# A nanobody against a Streptomyces DUF3846 protein

The surface covered by this nanobody is a largely nonpolar patch on a DUF3846 domain-containing protein from Streptomyces, formed by two helical stretches and an adjoining strand and loop. All structures and binding outcomes here are computed predictions, and none is a measurement.

Target sequence: MPAAAFALILHPDASFRVIEWPRTGNTLSILYREIDCTSITVVDLSPEVSMWLDDEGILKNSPVNFPALQLYALTAPVHQTYHGTTVFTGGPDARGDTKGLTLDNCQALLKLVGIDVPTIPDPRTN

Starting nanobody: QVQLQESGGGLVQPGGSLRLSCAASGFTFSIKYMGWFRQAPGKEREFVAASVVLLGLTNYADSVKGRFTISTDNAKNTVYLQMNSLNSGDTAVYYCAASTRYAPSMELIGEYEYWGQGTQVTVSS

Computed backbone of the complex, before any changes:
């Protein structure tokens, strides 16, 4: 079984990073650090994929994250914009904790927004 | 080489519900999208609903939003279509479809490489 131990960071300029997502510990601190915000919100794109972002991004005039909008638009008409850095994780587990993504999940998300990455290096190795 | 087999069609009264199933076999690990299209007599085959298998992202035709729900059981390589609040406009042959490529949209019929034989859904009073 591929490990669901990752999160995908997707920036407004379409740059990205894949990071470790721990099974235990304070994952919320990772979100605050990577999004660089003090108030966070979540958009559940599916039971398997959640998108995290700055709840105050519009108020701060953060740039629109068009790749994140593109992912949302696969599922529903766009009624609002999403701003700033976004982090993608898995959905909640049976205990309500946020699951990670597999590397295949991260690659699929990137391919859906037109970022063709043949192999995503495991961030736990070099 | 993917084979798709639909089941669950039938006759139902307006306002009723029906659940379609589509089981995939063969090289199922290659499947990226699974979805449903339908074709009423004299009309073109039209998009109903689809899901990105690995991610569970879903899309629905406007005419079925809120009434139909697509879901997957990845362990069984099966996609389901729960159809509620059926009306006469839902009468059609329903086709299961699968794609092995990621594409910028799920509703385009040309993106789907594999098709089932279809199952008839008839909504009549």
């Amino acid at each position: 079984m591929p490990a669901a131990a990752f999160a995908l960071i997707l920036h407004p300029d379409a740059s990205f990073r894949v990071i470790e997502w721990p099974r235990t510990g304070n994952t919320l601190s990772i979100l605050y650090r990577e999004i660089d915000c003090t108030s966070i919100t979540v958009v559940d794109l599916s039971p398997e994929v959640s998108m995290w972002l700055d709840d105050e991004g519009i108020l701060k005039n953060s740039p629109v994250n068009f790749p994140a909008l593109q992912l949302y638009a696969l599922t529903a008409p766009v009624h609002q914009t999403y701003h700033g850095t976004t982090v993608f994780t898995g959905g909640p587990d049976a205990r309500g904790d946020t699951k990670g993504l597999t590397l295949d999940n991260c690659q699929a998300l990137l391919k859906l927004v037109g970022i063709d990455v043949p192999t995503i290096p495991d961030p736990r190795t070099n | 080489q993917v084979q798709l087999q639909e089941s669950g069609g039938g006759l139902v009264q307006p306002g009723g519900s029906l659940r379609l199933s589509c089981a995939a076999s063969g090289f199922t690990f290659s499947i990226k999208y699974m979805g449903w299209f339908r074709q009423a007599p004299g009309k073109e085959r039209e998009f109903v609903a689809a899901s990105v298998v690995l991610l569970g992202l879903t899309n629905y035709a406007d005419s079925v939003k809120g009434r139909f729900t697509i879901s997957t059981d990845n362990a069984k390589n099966t996609v389901y279509l729960q159809m509620n609040s059926l009306n006469s406009g839902d009468t059609a042959v329903y086709y299961c479809a699968a794609s092995t490529r990621y594409a910028p949209s799920m509703e385009l019929i040309g993106e789907y490489e594999y098709w089932g034989q279809g199952t008839q859904v008839t909504v009549s009073s």

Residues are numbered sequentially along each chain, without an antibody numbering scheme. Each variant is made from, and compared with, the best design so far, called the parent.

## The CDR2 tip and neighboring loops

If L55I and A103N go into the binder, is the predicted complex more or less stable? Much less stable. In the parent, CDR2 residue L55 rests against the target's V49, N105, A108 and L109 and makes a backbone hydrogen bond to S46, while A103 in CDR3 grazes target L112. The variant has no reliable pose, so the reshaped side chain and the new amide are both suspects.

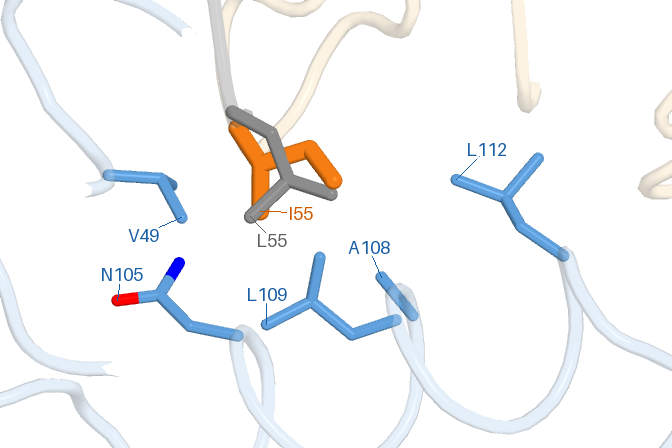
L55I beside target V49, N105, A108 and L109, with the old side chain gray, the new one orange and target residues blue. These views use one predicted model apiece and draw its polar contacts as dashes; some don't hold up in repeat predictions, and the text doesn't count them.

What is the predicted verdict on L54M with T58G: tighter, looser or the same binding? Far looser. Both sit in CDR2, where L54 contacts target D104 and T58 brushes target L74 and T75. Methionine and glycine each add flexibility, which may unsettle the loop, but the variant's placement is too uncertain to tell.

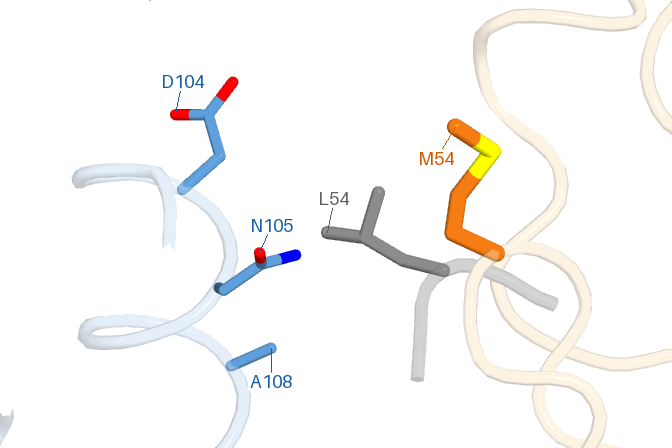
L54M, laid onto the parent's pose, near target D104, N105 and A108.

If L55P is made, does predicted binding suffer? Yes, it does, and no dependable pose emerges. Proline shortens the side chain that reaches target V49 and L109. It also constrains the backbone just where the binder hydrogen-bonds to target S46, and either effect could explain the loss.

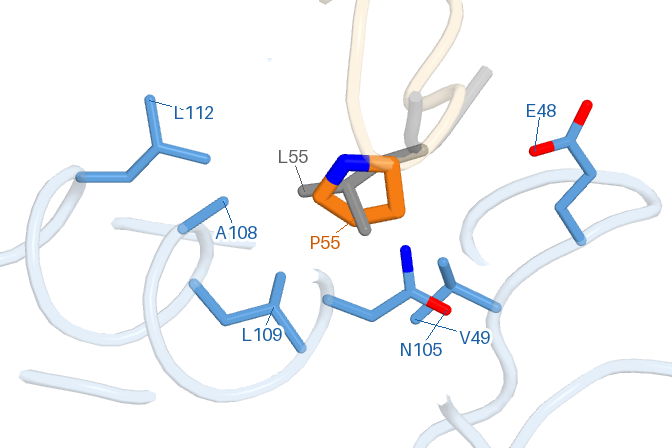
L55P near target V49, N105, A108 and L109.

Do L55K and Y102M compromise predicted binding relative to the parent? Yes, severely. Lysine brings a charge to leucine's mostly nonpolar site, and methionine removes the CDR3 ring that lies against target A108, K111 and L112. With no trustworthy pose, the cost cannot be divided between them.

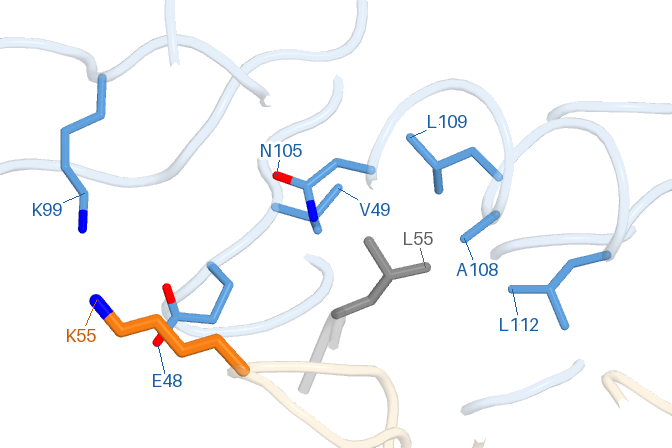
L55K, laid onto the parent's pose, near target E48, V49, N105 and L109.

## The helical face beneath CDR2 and CDR3

With S105D, is the modelled complex more or less stable? Much less stable. The binder's S105, in CDR3, only skims target L74, and the variant cannot be placed reliably. So light a contact explains little, though a negative charge beside a leucine may be costly to shield from water.

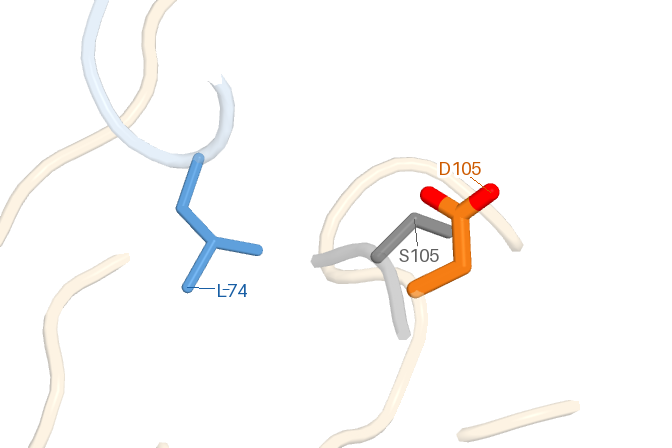
S105D, laid onto the parent's pose, beside target L74.

Is binding with L55S predicted to be tighter, looser or the same? Far looser, with no convincing pose. Serine could in principle keep the backbone hydrogen bond to target S46, but it is too small and polar to cover V49, A108 and L109. This suggests that leucine's side chain supplies much of the grip.

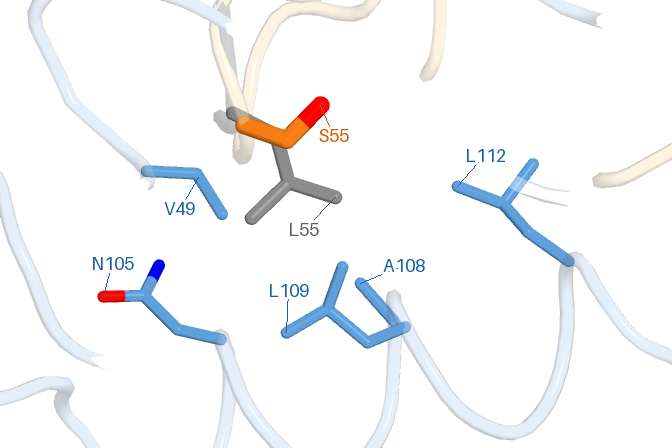
L55S, laid onto the parent's pose, near target V49, A108 and L109.

Would predicted binding suffer from L55F together with N59G? Yes, greatly. Phenylalanine is nonpolar but may be too bulky for leucine's place. Glycine removes the CDR2 asparagine that leans on target L74 and hydrogen-bonds to its backbone. The pose is uncertain, and either replacement could be responsible.

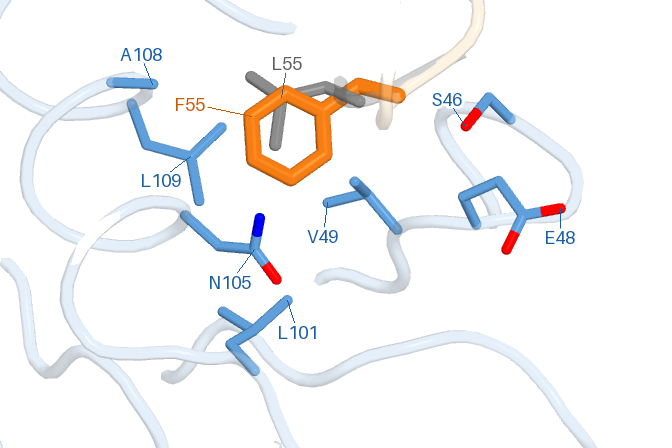
L55F near target S46, V49, N105, A108 and L109.

Does L55I alone compromise predicted binding? Yes, it does, and the pose is again unreliable. Isoleucine has leucine's size but branches nearer the backbone, so the site between target V49 and L109 seems sensitive to shape. The loss is smaller than with A103N included, hinting that the asparagine carries its own cost.

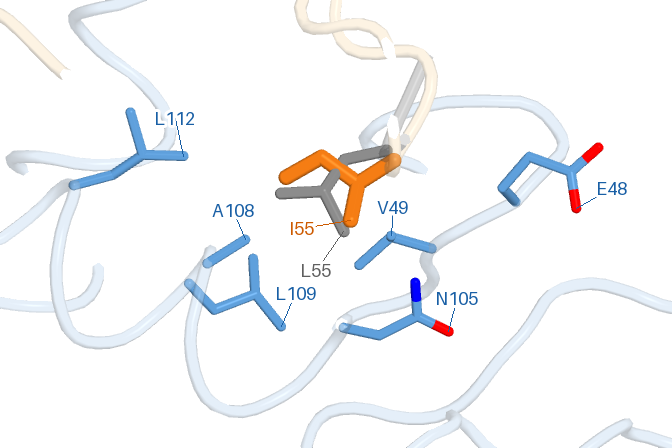
L55I near target E48, V49, A108 and L109.

If Y102T and M106F go into CDR3, is the predicted complex more or less stable? Much less stable. Threonine is probably too short to span target A108, K111 and L112 as tyrosine does, and phenylalanine puts a rigid ring where methionine meets target L74. No credible pose shows which matters more.

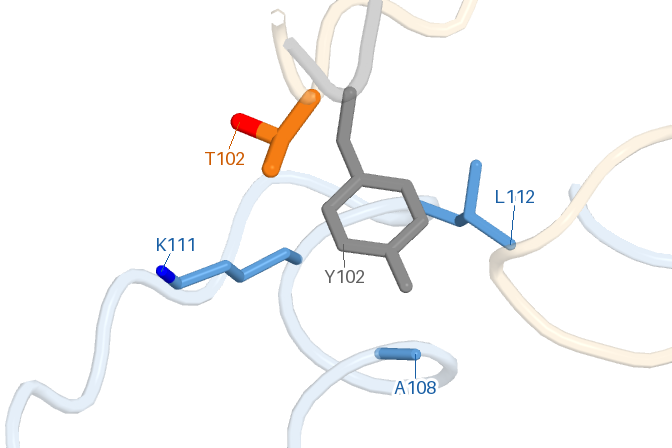
Y102T, laid onto the parent's pose, near target A108, K111 and L112.

What is the predicted verdict on L55Q: tighter, looser or the same? Far looser, without a settled pose. Glutamine is long enough for the site, but its amide would presumably give up water with little compensation from target V49 and L109.

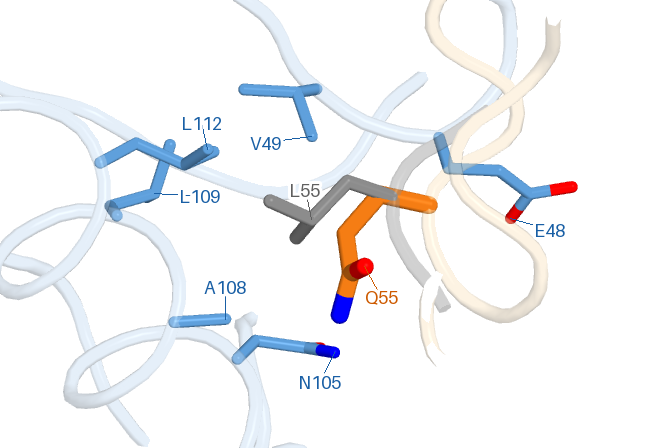
L55Q, laid onto the parent's pose, near target V49, N105, A108 and L109.

If L55T and T58Q are made, is binding expected to suffer? Yes, heavily. Threonine combines early branching with a small polar side chain, both seemingly unsuited to leucine's site. Glutamine lengthens a residue that only brushes target L74 and T75, and its share is unclear because the variant has no reliable placement.

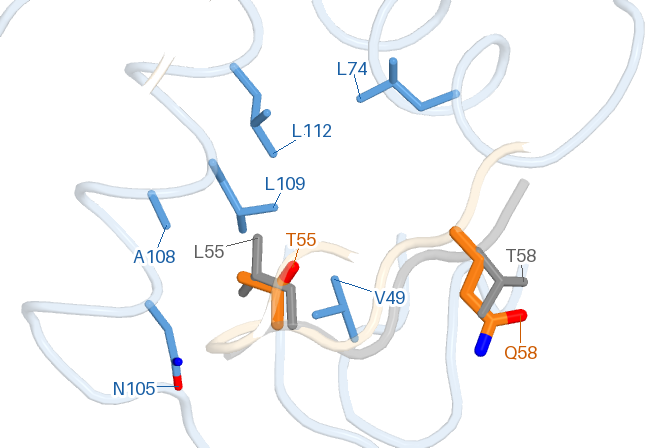
L55T and T58Q near target V49, L74, A108 and L109.

## The rim near target L74 and L112

Do Y33T and P104S compromise predicted binding? No, they improve it, and this variant becomes the parent. Y33 in CDR1 rests on target L112, whereas T33 makes no lasting target contact. In CDR3, S104 grazes target L74 just as proline does. These contacts do not explain the gain. Removing a bulky ring or freeing the backbone might help the loops settle, but neither replacement is tested alone.

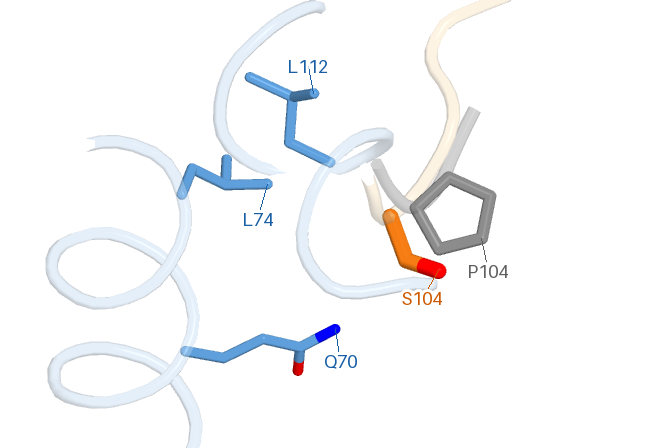
P104S near target Q70, L74 and L112.

With T58Y, is the predicted complex more or less stable? Much less stable. The binder's T58 has only glancing contact with target L74 and T75, and the variant lacks a dependable pose. A large ring may disturb the neighboring binder residues L57 and N59, though the contacts do not establish this.

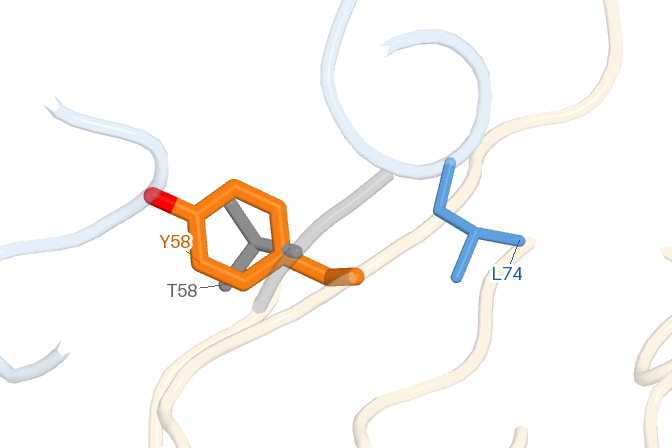
T58Y beside target L74.

Is Y102K expected to bind more tightly, more loosely or the same? Far more loosely, with no trustworthy pose. Lysine gives up the flat ring lying on target A108, K111 and L112. It also places a positive charge near K111, which may add repulsion.

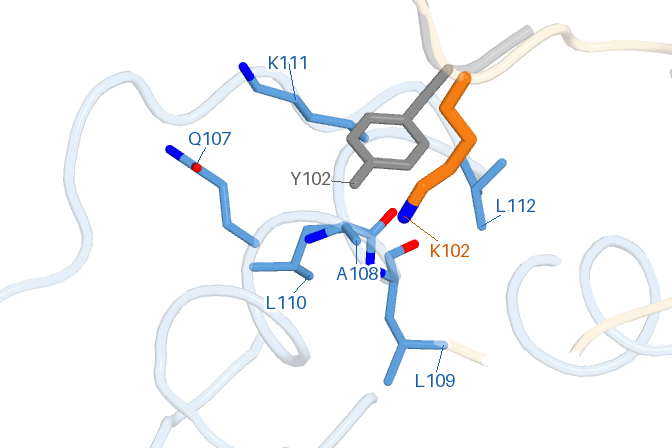
Y102K, laid onto the parent's pose, near target A108, K111 and L112.

## The nonpolar patch and its CDR3 edge

Would predicted binding suffer from L57M with A103I? No, it improves, and both replacements are carried forward. In CDR2, L57 contacts target L45 and T75, and M57 keeps these while also reaching L71 and L74. Its longer, flexible chain plausibly fits the patch more fully. I103, like alanine, only skims target L74 and L112. The contacts point toward methionine, but the gain belongs to the pair.

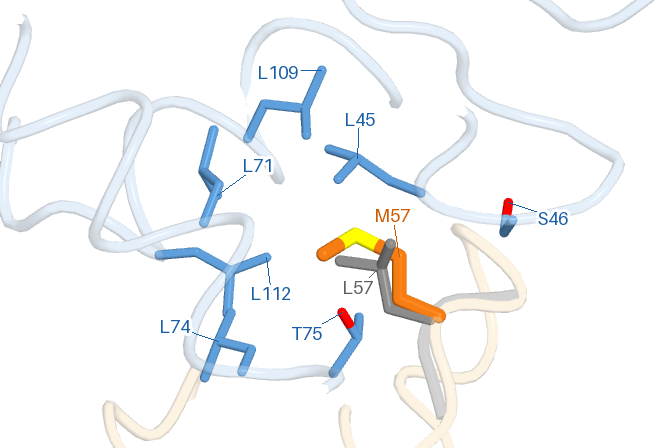
L57M among target L45, L71, L74 and T75.

Does Y102F compromise predicted binding relative to the parent? Yes, severely, and the pose becomes unreliable. Phenylalanine keeps the ring that meets target A108, K111 and L112 and lacks only the hydroxyl. That group evidently matters to the prediction, but the parent shows no hydrogen bond from it to the target, so the contacts leave the reason open.

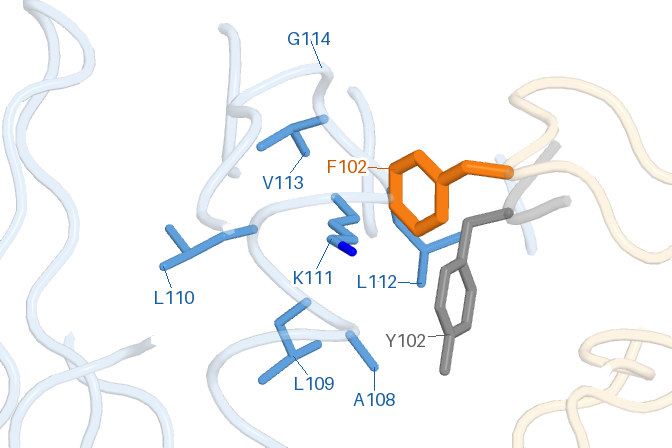
Y102F, laid onto the parent's pose, near target A108, K111 and L112.

If M106I goes into the binder, is the modelled complex more or less stable? More stable, making this the new parent. Isoleucine sits against target L74 as methionine does, and the binder's V52 in CDR2 now contacts L74 too. A compact, less flexible side chain may let the two loops close more snugly around that leucine.

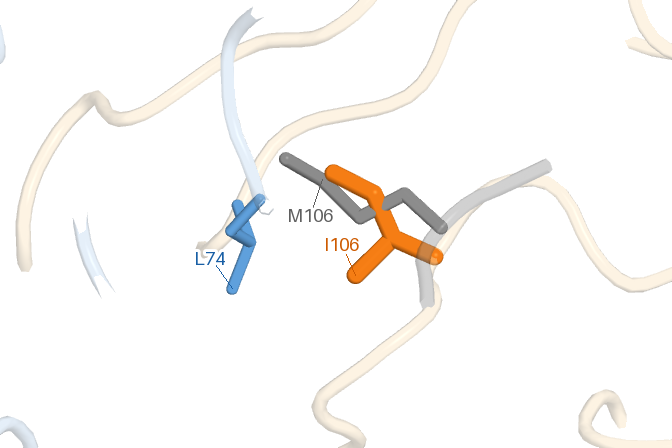
M106I beside target L74.

What is the predicted verdict on M57I with S104P: tighter, looser or the same? Far looser. I57 keeps target L45 and L74 but loses L71 and T75. The restored proline skims target L74 and L112, without serine's slight touch on Q70. Elsewhere, binder V52 loses L74 and L112, and binder N59 loses T75. CDR2 appears to sit less closely, which could reflect the shorter side chain, a stiffer CDR3 or both.

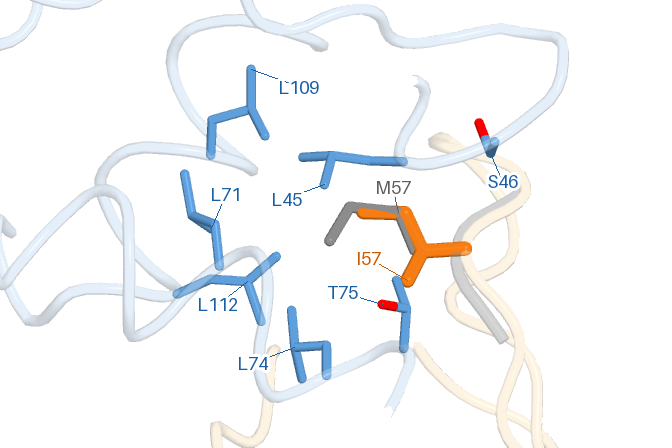
M57I among target L45, L71, L74 and T75.

## The whole interface

The best design carries Y33T, L57M, A103I, P104S and M106I. It is predicted to bind far better than the starting nanobody, and its interface is modelled with confidence.

Final nanobody: QVQLQESGGGLVQPGGSLRLSCAASGFTFSIKTMGWFRQAPGKEREFVAASVVLLGMTNYADSVKGRFTISTDNAKNTVYLQMNSLNSGDTAVYYCAASTRYISSIELIGEYEYWGQGTQVTVSS

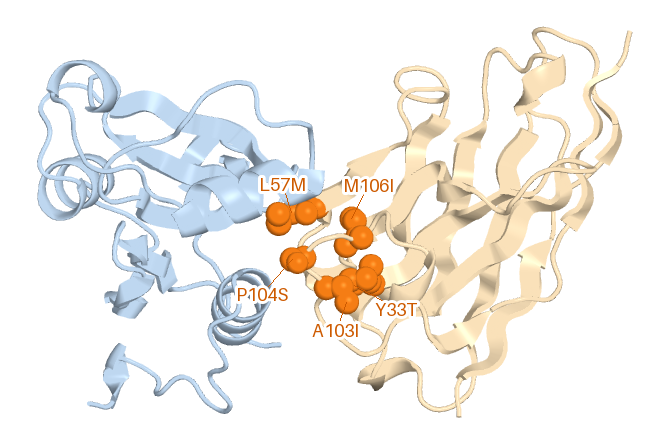
The final complex, with the target pale blue, the binder pale orange and side chains that differ from the start as orange spheres.

The predictions favor keeping leucine at binder position 55, against target V49, N105, A108 and L109, with its backbone bonded to S46. They also favor tyrosine at binder position 102, across target A108, K111 and L112. Every variant altering either position fares worse, even with the close analogues isoleucine and phenylalanine.

Around target L74, the favored binder side chains are mostly nonpolar: a flexible methionine at 57 that also reaches L45, L71 and T75, a compact isoleucine at 106, and valine at 52. Binder N59 adds a hydrogen bond to the backbone of L74, and binder L54 covers target D104. The binder's T33, I103 and S104 belong to favorable pairs, although their individual worth is unknown.

The predictions argue against polar or reshaped side chains at binder position 55, any departure from tyrosine tried at 102, aspartate at 105, a bulky ring at 58, and isoleucine at 57 combined with proline at 104.